Mutations in an antibody Fv modelled against a carrier domain

A serine at the head of a helix, within an Asp-Ser-Leu motif, was the most distinctive residue of the site. The target was a carrier domain-containing protein from Nocardioidaceae, possibly a single domain of it. Nothing was measured experimentally, and all structures and effects on binding were computed predictions.

Target sequence: MTIDTTEATLDRVGEAITDVIGPDHSAGTLTADTLLFGSLPELDSLALVELITVLEDRFGFEMDEDDINAEVFESVGSLAEYVGAQLG

Starting Fv: VH: EVQLVESGGGLVQPGGSLRLSCAASGFTLRLYVMHWVRQAPGKGLEWVASIFPALSLKSYADSVKGRFTISADTSKNTAYLQMNSLRAEDTAVYYCARSEYERGSRKYFLYWGQGTLVTVSS VL: DIQMTQSPSSLSASVGDRVTITCRASQSIGNYLAWYQQKPGKAPKLLIYSASTLQSGVPSRFSGSRSGTDFTLTISSLQPEDFATYYCQQDYSLPLTFGQGTKVEIK

In silico complex, binder last:
């Protein structure tokens, strides 16, 4: 609870991404700096819409329409930060 | 009520350009994956391009890459297909379509427009 | 690219007949398969999504099933309004691909 859960949230978001695009994706190990649209060509419009649904289900939140934007979806890290903020 | 209305089709010479529009109503276009699907006369359906406007995430069929550009103007709730370097094989009815995303399912091409005809001929 | 092989290309049947159309994916696509009906001069209409889920407002005589990479659309009792061309489509990955279509003609 009082421990910084950013790394745990990062890992869980990375798992969600991997589940959507498959374990053999071209980016290798996902890190906070991994760009969603530069390093993950498998994350196309279909996968992205699915990812939003997966995140909402696994983390128990409903993504605000205005938060579907380039800042939130810049990197694995920025997405994890957003998800963490919804949890807490 | 969800409605999609295509426009901009017509007769064009090979090598020419044309811009198709898909005016959307009854929903916020920014938040949905929009598609162009074409059908040559007497032939089957071929996916052409997709856009998720909120993130400008675009994808193209190999047959149109480098020649076609999908875009959206969210202030006009309208998607576009800019078609350059047109060829006879691009002759088709062009439909715009909207995906629906729901928890746990995909419904590609639930909503369709009525199509606009593009004829590429000398 | 995922190839969708649809058969037959056309068929003729009488009102009341059971009609079966098949679609085979070139690789595993799970249940990411939709069926569409298209009448002449009209846009396609979604019938079935997720391989077997009936879209709202579609008559219950339509059903879909999957066995591995083989998918089947069944019309249990063909009606005059079912004269149309039917397409399968995978929505597993881009590029989205359709079967070649099956034209159903009423005898």
């Amino acid at each position: 609870m009082t421990i910084d859960t950013t790394e745990a949230t990062l890992d869980r978001v990375g798992e969600a991404i991997t589940d959507v695009i498959g374990p053999d994706h071209s980016a290798g190990t996902l890190t906070a700096d991994t760009l969603l649209f530069g390093s993950l060509p498998e994350l196309d419009s279909l996968a992205l819409v699915e990812l939003i649904t997966v995140l909402e289900d696994r983390f128990g939140f409903e993504m605000d329409e205005d938060d579907i934007n380039a800042e939130v979806f810049e990197s694995v890290g920025s997405l994890a930060e957003y998800v963490g903020a919804q949890l807490g | 009520e969800v409605q999609l209305v295509e426009s901009g089709g017509g007769l064009v010479q090979p090598g020419g350009s044309l811009r198709l529009s898909c005016a959307a109503s009854g929903f916020t276009l920014r938040l949905y994956v929009m598609h162009w699907v074409r059908q040559a006369p007497g032939k089957g359906l071929e996916w052409v391009a997709s856009i998720f406007p909120a993130l400008s995430l675009k994808s193209y069929a190999d047959s149109v890459k480098g020649r076609f550009t999908i875009s959206a103007d969210t202030s006009k709730n309208t998607a576009y297909l800019q078609m350059n370097s047109l060829r006879a094989e691009d002759t088709a009815v062009y439909y715009c379509a909207r995906s629906e995303y729901e928890r746990g399912s995909r419904k590609y091409f639930l909503y369709w427009g009525q199509g606009t005809l593009v004829t590429v001929s000398s | 690219d995922i190839q969708m092989t649809q058969s037959p290309s056309s068929l003729s049947a009488s009102v009341g007949d059971r009609v079966t159309i098949t679609c085979r994916a070139s690789q595993s696509i799970g249940n990411y398969l939709a069926w569409y009906q298209q009448k002449p001069g009209k846009a396609p209409k979604l019938l079935i999504y997720s391989a077997s889920t009936l879209q709202s407002g579609v008559p219950s005589r339509f059903s879909g099933s999957r066995s591995g990479t083989d998918f089947t659309l069944t019309i249990s009792s063909l009606q005059p309004e079912d004269f149309a061309t039917y397409y399968c489509q995978q929505d597993y990955s881009l590029p989205l691909t359709f079967g070649q279509g099956t034209k159903v003609e009423i005898k």

Numbering ran sequentially along each chain. Binder residues are marked VH or VL, and all others belong to the target. That serine, Ser45, lay among hydrophobic residues (Phe37, Leu46, Leu48, Val49, Ile68, Phe73) and acidic ones (Asp44, Glu50, Glu56, Glu65). Each trial was built on and compared with the best design so far, called the template.

Trial 1. Mutating VH arginine 103 to asparagine, in CDR-H3, left predicted affinity about the same. The arginine had only grazed Thr53 and Asp57, and the asparagine made no lasting contact, so the position apparently contributed little at this stage. The template was kept.

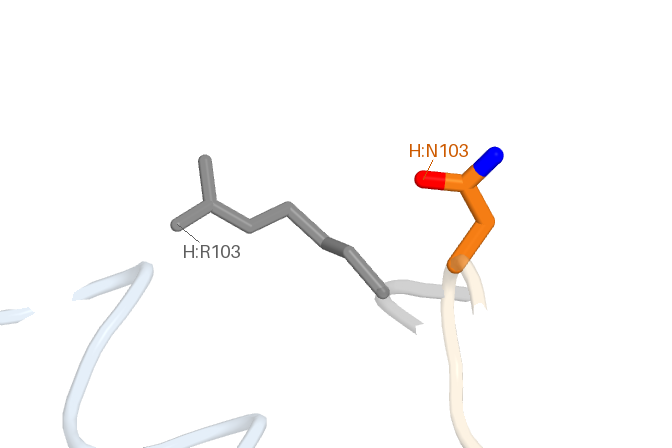
VH arginine 103 to asparagine, with the old side chain gray and the new one orange; target residues, blue in these close-ups, are too distant to appear. These views use one predicted model apiece and draw its polar contacts as dashes; the description keeps to bonds found in a majority of the models.

Trial 2. With VH serine 50 to tyrosine (CDR-H2) and VL aspartate 91 to isoleucine (CDR-L3), the Fv was expected to be a much weaker binder. The original residues had lightly touched Ser45 and Leu46, respectively, and the variant could not be placed reliably. Added bulk may have crowded the head of the helix, though neither mutation was tested alone.

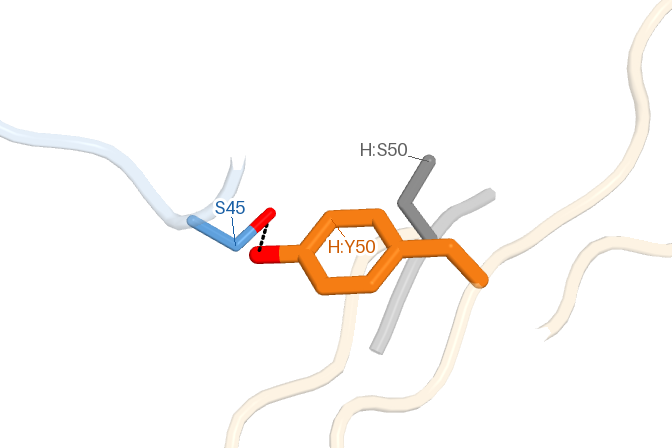
VH serine 50 to tyrosine, beside Ser45.

Trial 3. VH tyrosine 101 to leucine and VH glycine 104 to aspartate, both in CDR-H3, gave higher predicted affinity. The tyrosine had rested on Val49, whereas the leucine reached Leu46 as well, and VH Phe52 also met Val49. The aspartate had no persistent partner where glycine had brushed Thr53. Closer aliphatic packing plausibly outweighed the loss of VH Arg106 packing and a VL Tyr32 hydrogen bond at Glu50, but the mutations were not separated. Both entered the template.

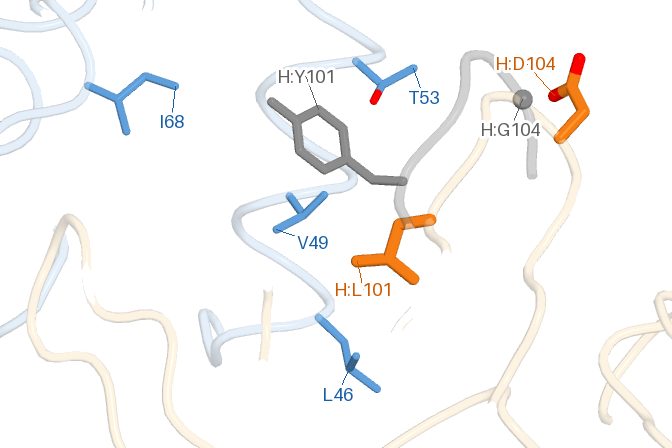
VH tyrosine 101 to leucine and glycine 104 to aspartate, with Leu46, Val49, Thr53 and Ile68.

Trial 4. Predicted affinity was far lower after VH alanine 54 to serine (CDR-H2) and VL leucine 94 to tyrosine (CDR-L3). The alanine had lain against Ile68, and the leucine against Asp44 and Leu46. No dependable complex emerged, so a hydroxyl beside Ile68 and an oversized ring beside Leu46 both remained possible causes.

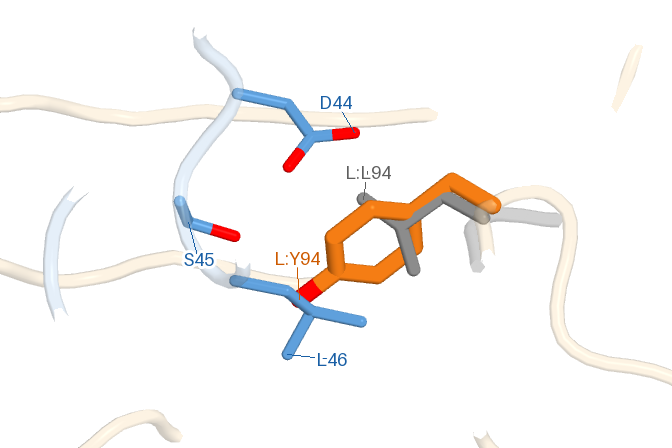
VL leucine 94 to tyrosine, overlaid on the template's pose near Asp44, Ser45 and Leu46.

Trial 5. VH leucine 101 to phenylalanine (CDR-H3), paired with VL leucine 96 to valine (CDR-L3), was expected to make a much weaker binder. VH Leu101 had covered Leu46 and Val49, while VL Leu96 just reached Leu46. The variant's placement was uncertain. Since the starting design had accommodated tyrosine at VH 101, an aromatic ring alone was an incomplete explanation.

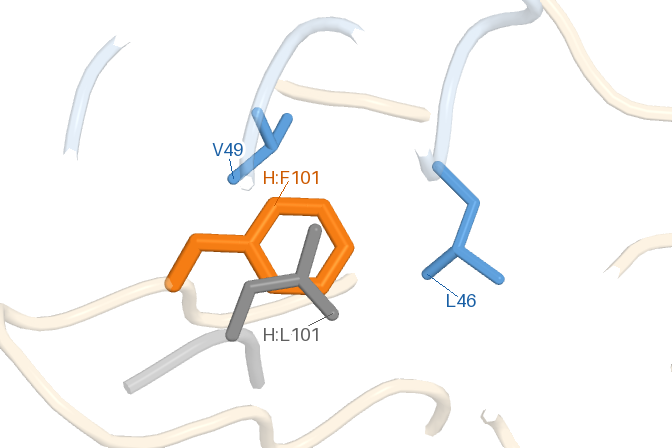
VH leucine 101 to phenylalanine, with Leu46 and Val49.

Trial 6. The single mutation VH arginine 30 to serine, in CDR-H1, lowered predicted affinity sharply. The arginine had hydrogen-bonded to the backbone of Glu65 and Ile68, and without it no convincing binding mode was found. Its long, charged side chain probably anchored this edge of the interface at carbonyls beyond a serine's reach.

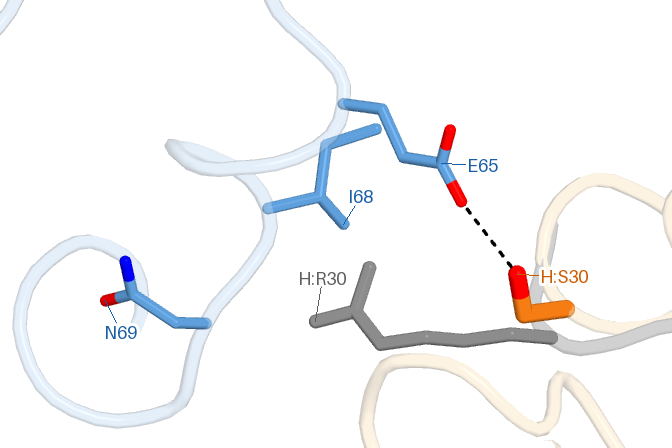
VH arginine 30 to serine, with Glu65, Ile68 and Asn69.

Trial 7. Combining VH arginine 30 to alanine (CDR-H1) with VH leucine 55 to arginine (CDR-H2) gave far lower predicted affinity. Alanine could not replace the hydrogen bonds to Glu65 and Ile68, and a charge replaced the leucine nestled among Phe37, Leu48, Ile68, Asn69 and Phe73. Either change could explain why the complex was poorly defined.

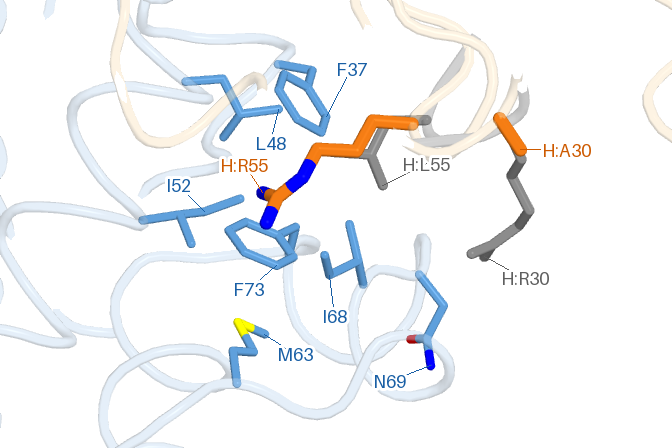
VH leucine 55 to arginine and arginine 30 to alanine, overlaid on the template's pose with Phe37, Leu48, Ile68 and Phe73.

Trial 8. The Fv carrying VH leucine 31 to threonine (CDR-H1) and VH phenylalanine 109 to tyrosine (CDR-H3) was expected to be a stronger binder. Leucine had merely leaned on Glu65; threonine, with both a hydroxyl and a methyl, hydrogen-bonded to it and lay against Ile68 too. Neither residue at VH 109 engaged the target steadily. VH Arg103 also gained a salt bridge to Glu56, and VL Tyr32 regained its bond to Glu50. The threonine's share was not isolated, and both mutations were carried forward.

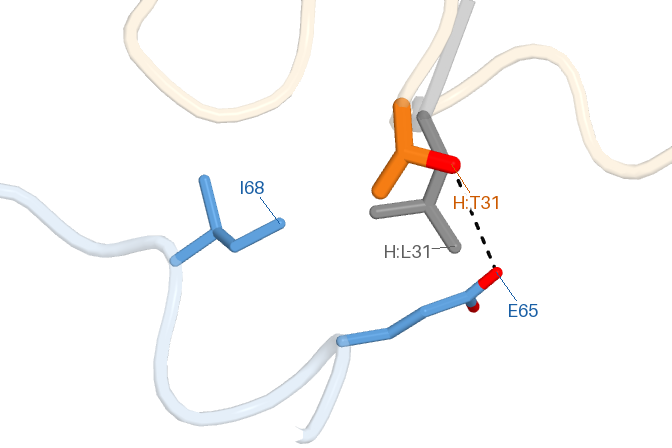
VH leucine 31 to threonine, with Glu65 and Ile68.

Trial 9. Predicted affinity was essentially unchanged by VL aspartate 91 to tyrosine, in CDR-L3, and the template stood. Both side chains only skimmed Leu46. This tolerance of bulk hinted that VH Tyr50 had been the greater problem in trial 2, although isoleucine might behave differently from tyrosine.

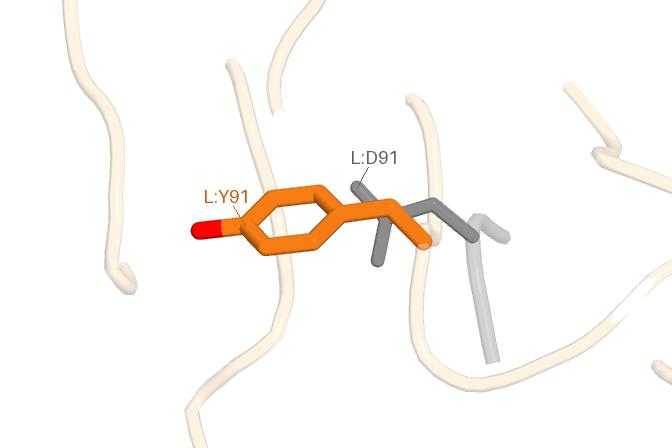
VL aspartate 91 to tyrosine, with no target residue close enough to draw.

Trial 10. A much weaker binder was expected from VH leucine 57 to phenylalanine (CDR-H2) together with VH arginine 103 to threonine (CDR-H3). The leucine had contacted Phe37, and the ring spread further, onto Leu43, Asp44, Ser45 and Leu48. Threonine, however, gave up the Glu56 salt bridge and only brushed Thr53 and Asp57. The arginine may have mattered more than in trial 1, before that bridge had formed, or the ring may have fitted poorly despite its reach.

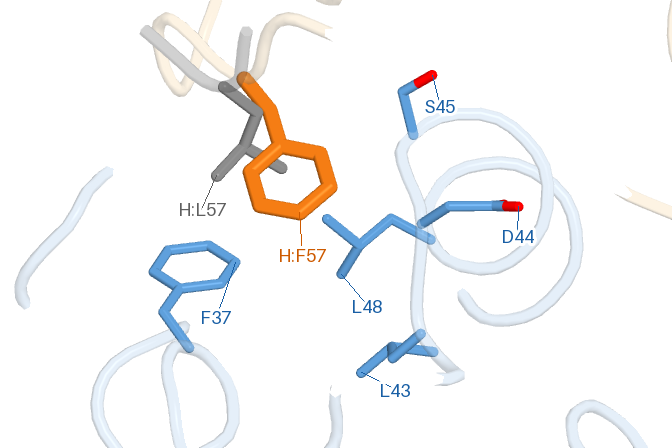
VH leucine 57 to phenylalanine, with Phe37, Leu43, Asp44, Ser45 and Leu48.

Trial 11. VH threonine 31 to asparagine (CDR-H1) and VH leucine 55 to isoleucine (CDR-H2) lowered predicted affinity. Asparagine kept the Glu65 hydrogen bond but lost Ile68. Isoleucine retained Phe37, Leu48 and Asn69 and gained Ala70, but let go of Ile68 and Phe73. Side-chain shape thus seemed to matter even when polarity was preserved.

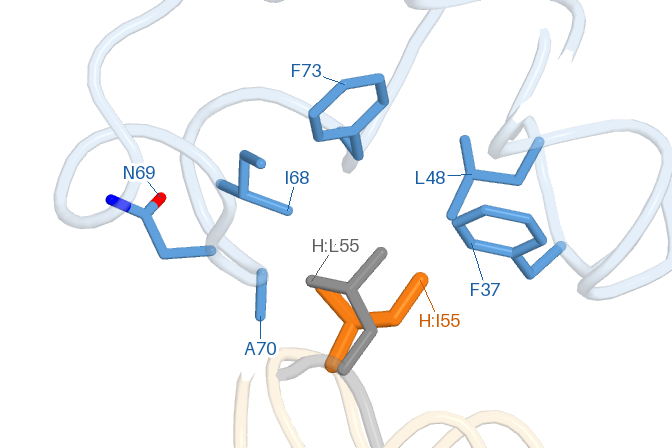
VH leucine 55 to isoleucine, with Phe37, Leu48, Ile68, Ala70 and Phe73.

Trial 12. After VH leucine 55 to aspartate (CDR-H2) and VH arginine 106 to asparagine (CDR-H3), predicted affinity was much lower. The leucine had occupied the patch around Phe37 and Phe73, and the arginine had lain along Thr53 and Val54. No reliable arrangement was obtained. Burying a carboxylate was probably costly, as perhaps was removing a positive charge near an acidic target.

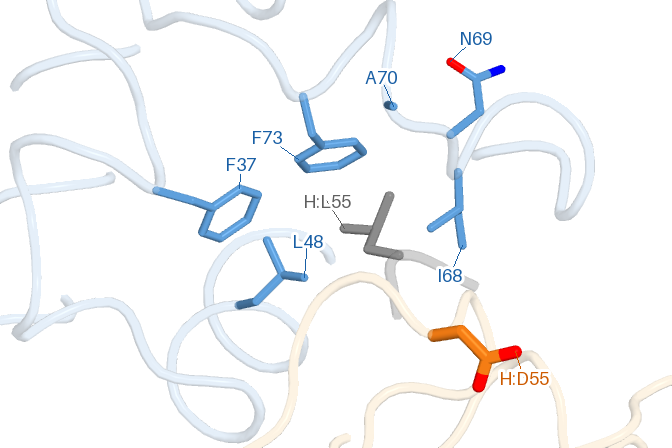
VH leucine 55 to aspartate, overlaid on the template's pose with Phe37, Leu48, Ile68 and Phe73.

Trial 13. VH tyrosine 32 to lysine, in CDR-H1, was expected to yield a stronger binder and became part of the template. Neither residue touched the target consistently. Elsewhere, VH Leu57 gained Asp44 and Leu48, while VH Arg106 left Thr53 and VL Leu94 lost a backbone hydrogen bond to Asp44. These shifts did not clearly explain the gain; long-range attraction to the acidic target was one possibility.

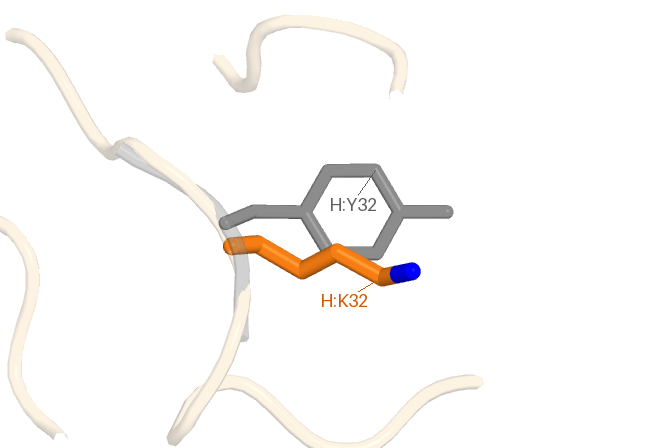
VH tyrosine 32 to lysine, with no target residue near enough to show.

Trial 14. Predicted affinity fell steeply with VH arginine 30 to serine (CDR-H1) and VH lysine 107 to glutamine (CDR-H3). Unlike the lysine, the glutamine engaged the target, bonding to the Ser45 backbone and touching Leu46. The serine lost the bonds to Glu65 and Ile68, which trial 6 suggested was enough to account for the decline.

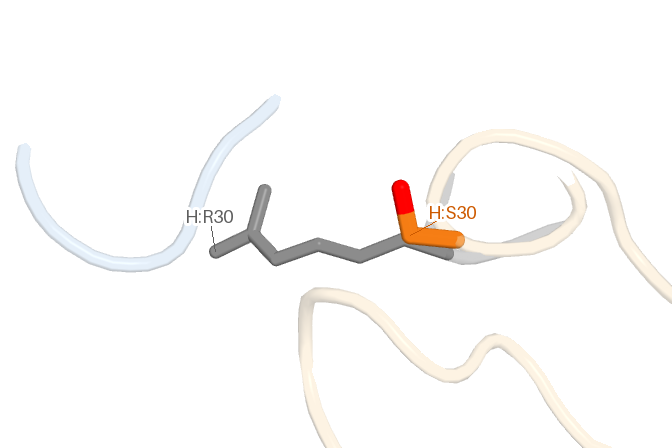
VH arginine 30 to serine, with the template overlaid on the new pose and no target residue in range.

Trial 15. VH threonine 31 to arginine (CDR-H1) with VH leucine 55 to tyrosine (CDR-H2) was expected to produce a far weaker binder. The Fv shifted on the target: the new arginine paired with Glu56 instead of Glu65, and the tyrosine left the Phe37 patch for Ile52, Glu65 and Ile68. VH Arg30 lost its backbone bonds, for which the new contacts apparently did not compensate.

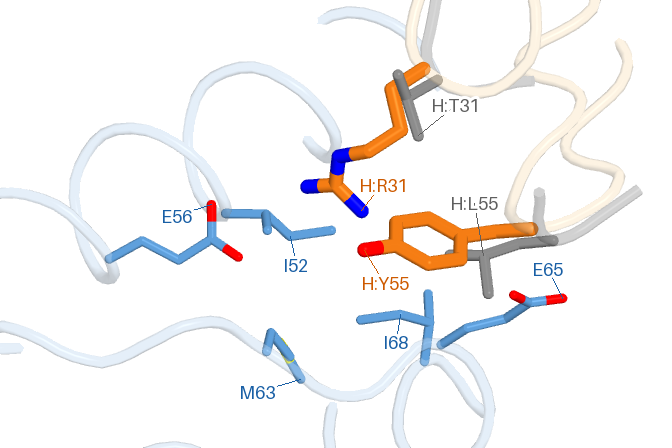
VH leucine 55 to tyrosine and threonine 31 to arginine, with the template overlaid on the new pose near Ile52, Glu56, Glu65 and Ile68.

Trial 16. In CDR-L3, VL serine 93 to isoleucine and VL leucine 94 to tryptophan gave much lower predicted affinity. The serine had grazed Leu46, and the leucine had sat against Asp44 and Leu46. As in trial 4, a large ring at VL 94 coincided with an unresolved complex, suggesting limited room, though both trials included another mutation.

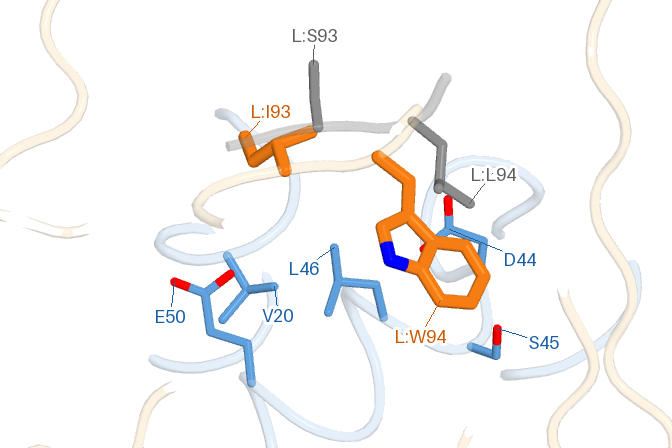
VL leucine 94 to tryptophan and serine 93 to isoleucine, with Asp44, Ser45, Leu46 and Glu50.

Trial 17. Shortening VH glutamate 102 to aspartate, in CDR-H3, made no appreciable difference to predicted affinity. Neither residue held a target contact and the charge was conserved, which probably explained the indifference. The mutation was not adopted.

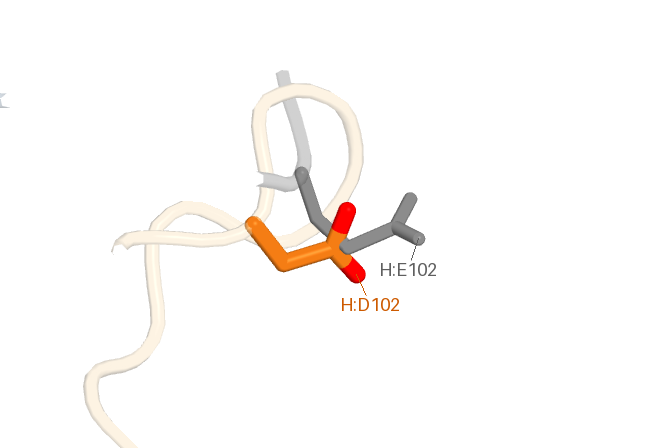
VH glutamate 102 to aspartate, with no target residue close enough to appear.

Trial 18. With VH serine 59 to lysine (CDR-H2) and VL leucine 96 to tryptophan (CDR-L3), the Fv was expected to be a much weaker binder. Lysine, like serine, only skirted Asp44. Tryptophan met Leu46 more fully than leucine had, but VH Leu57 lost Asp44 and Leu48. Crowding was possible, although these modest changes did not explain so large a drop.

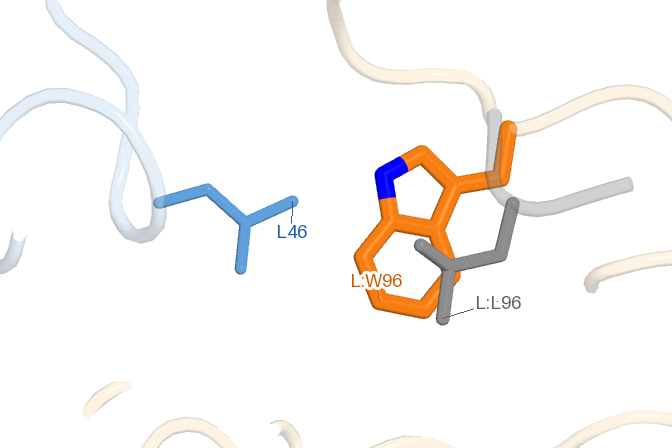
VL leucine 96 to tryptophan, beside Leu46.

The best design was that of trial 13, carrying VH Thr31, Lys32, Leu101, Asp104 and Tyr109 with VL unchanged. Its interface was modelled with confidence, and its predicted affinity was far higher than that of the starting Fv.

Final Fv: VH: EVQLVESGGGLVQPGGSLRLSCAASGFTLRTKVMHWVRQAPGKGLEWVASIFPALSLKSYADSVKGRFTISADTSKNTAYLQMNSLRAEDTAVYYCARSELERDSRKYYLYWGQGTLVTVSS VL: DIQMTQSPSSLSASVGDRVTITCRASQSIGNYLAWYQQKPGKAPKLLIYSASTLQSGVPSRFSGSRSGTDFTLTISSLQPEDFATYYCQQDYSLPLTFGQGTKVEIK

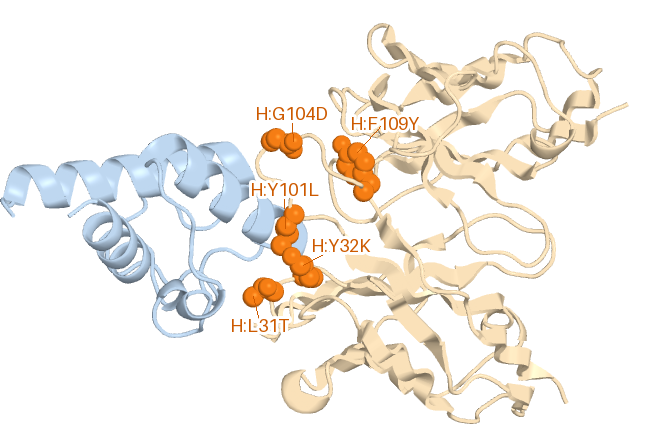
The final complex, with the target pale blue, the binder pale orange and the mutated side chains as orange spheres.

The predictions favored a hydrophobic core with polar anchors at its rim. In the core, VH Leu55 met Phe37, Leu48 and Phe73, supported by VH Phe52 and VH Leu57. Medium or small aliphatic side chains suited the helix: VH Val33 at Ser45 and Val49, VH Leu101 at Val49, and VL Leu94 at Asp44 and Leu46. At the rim, the clearest preference was for VH Arg30, bonded to the backbone of Glu65 and Ile68. The favored designs also had a small hydrogen-bond donor, VH Thr31, at Glu65, and VH Arg103 paired with Glu56. The predictions argued against shortening VH Arg30 and, from paired mutations only, against charge or altered shape at VH 55 and large rings at VH 50, VL 94 or VL 96. Additional contacts did not by themselves raise predicted affinity.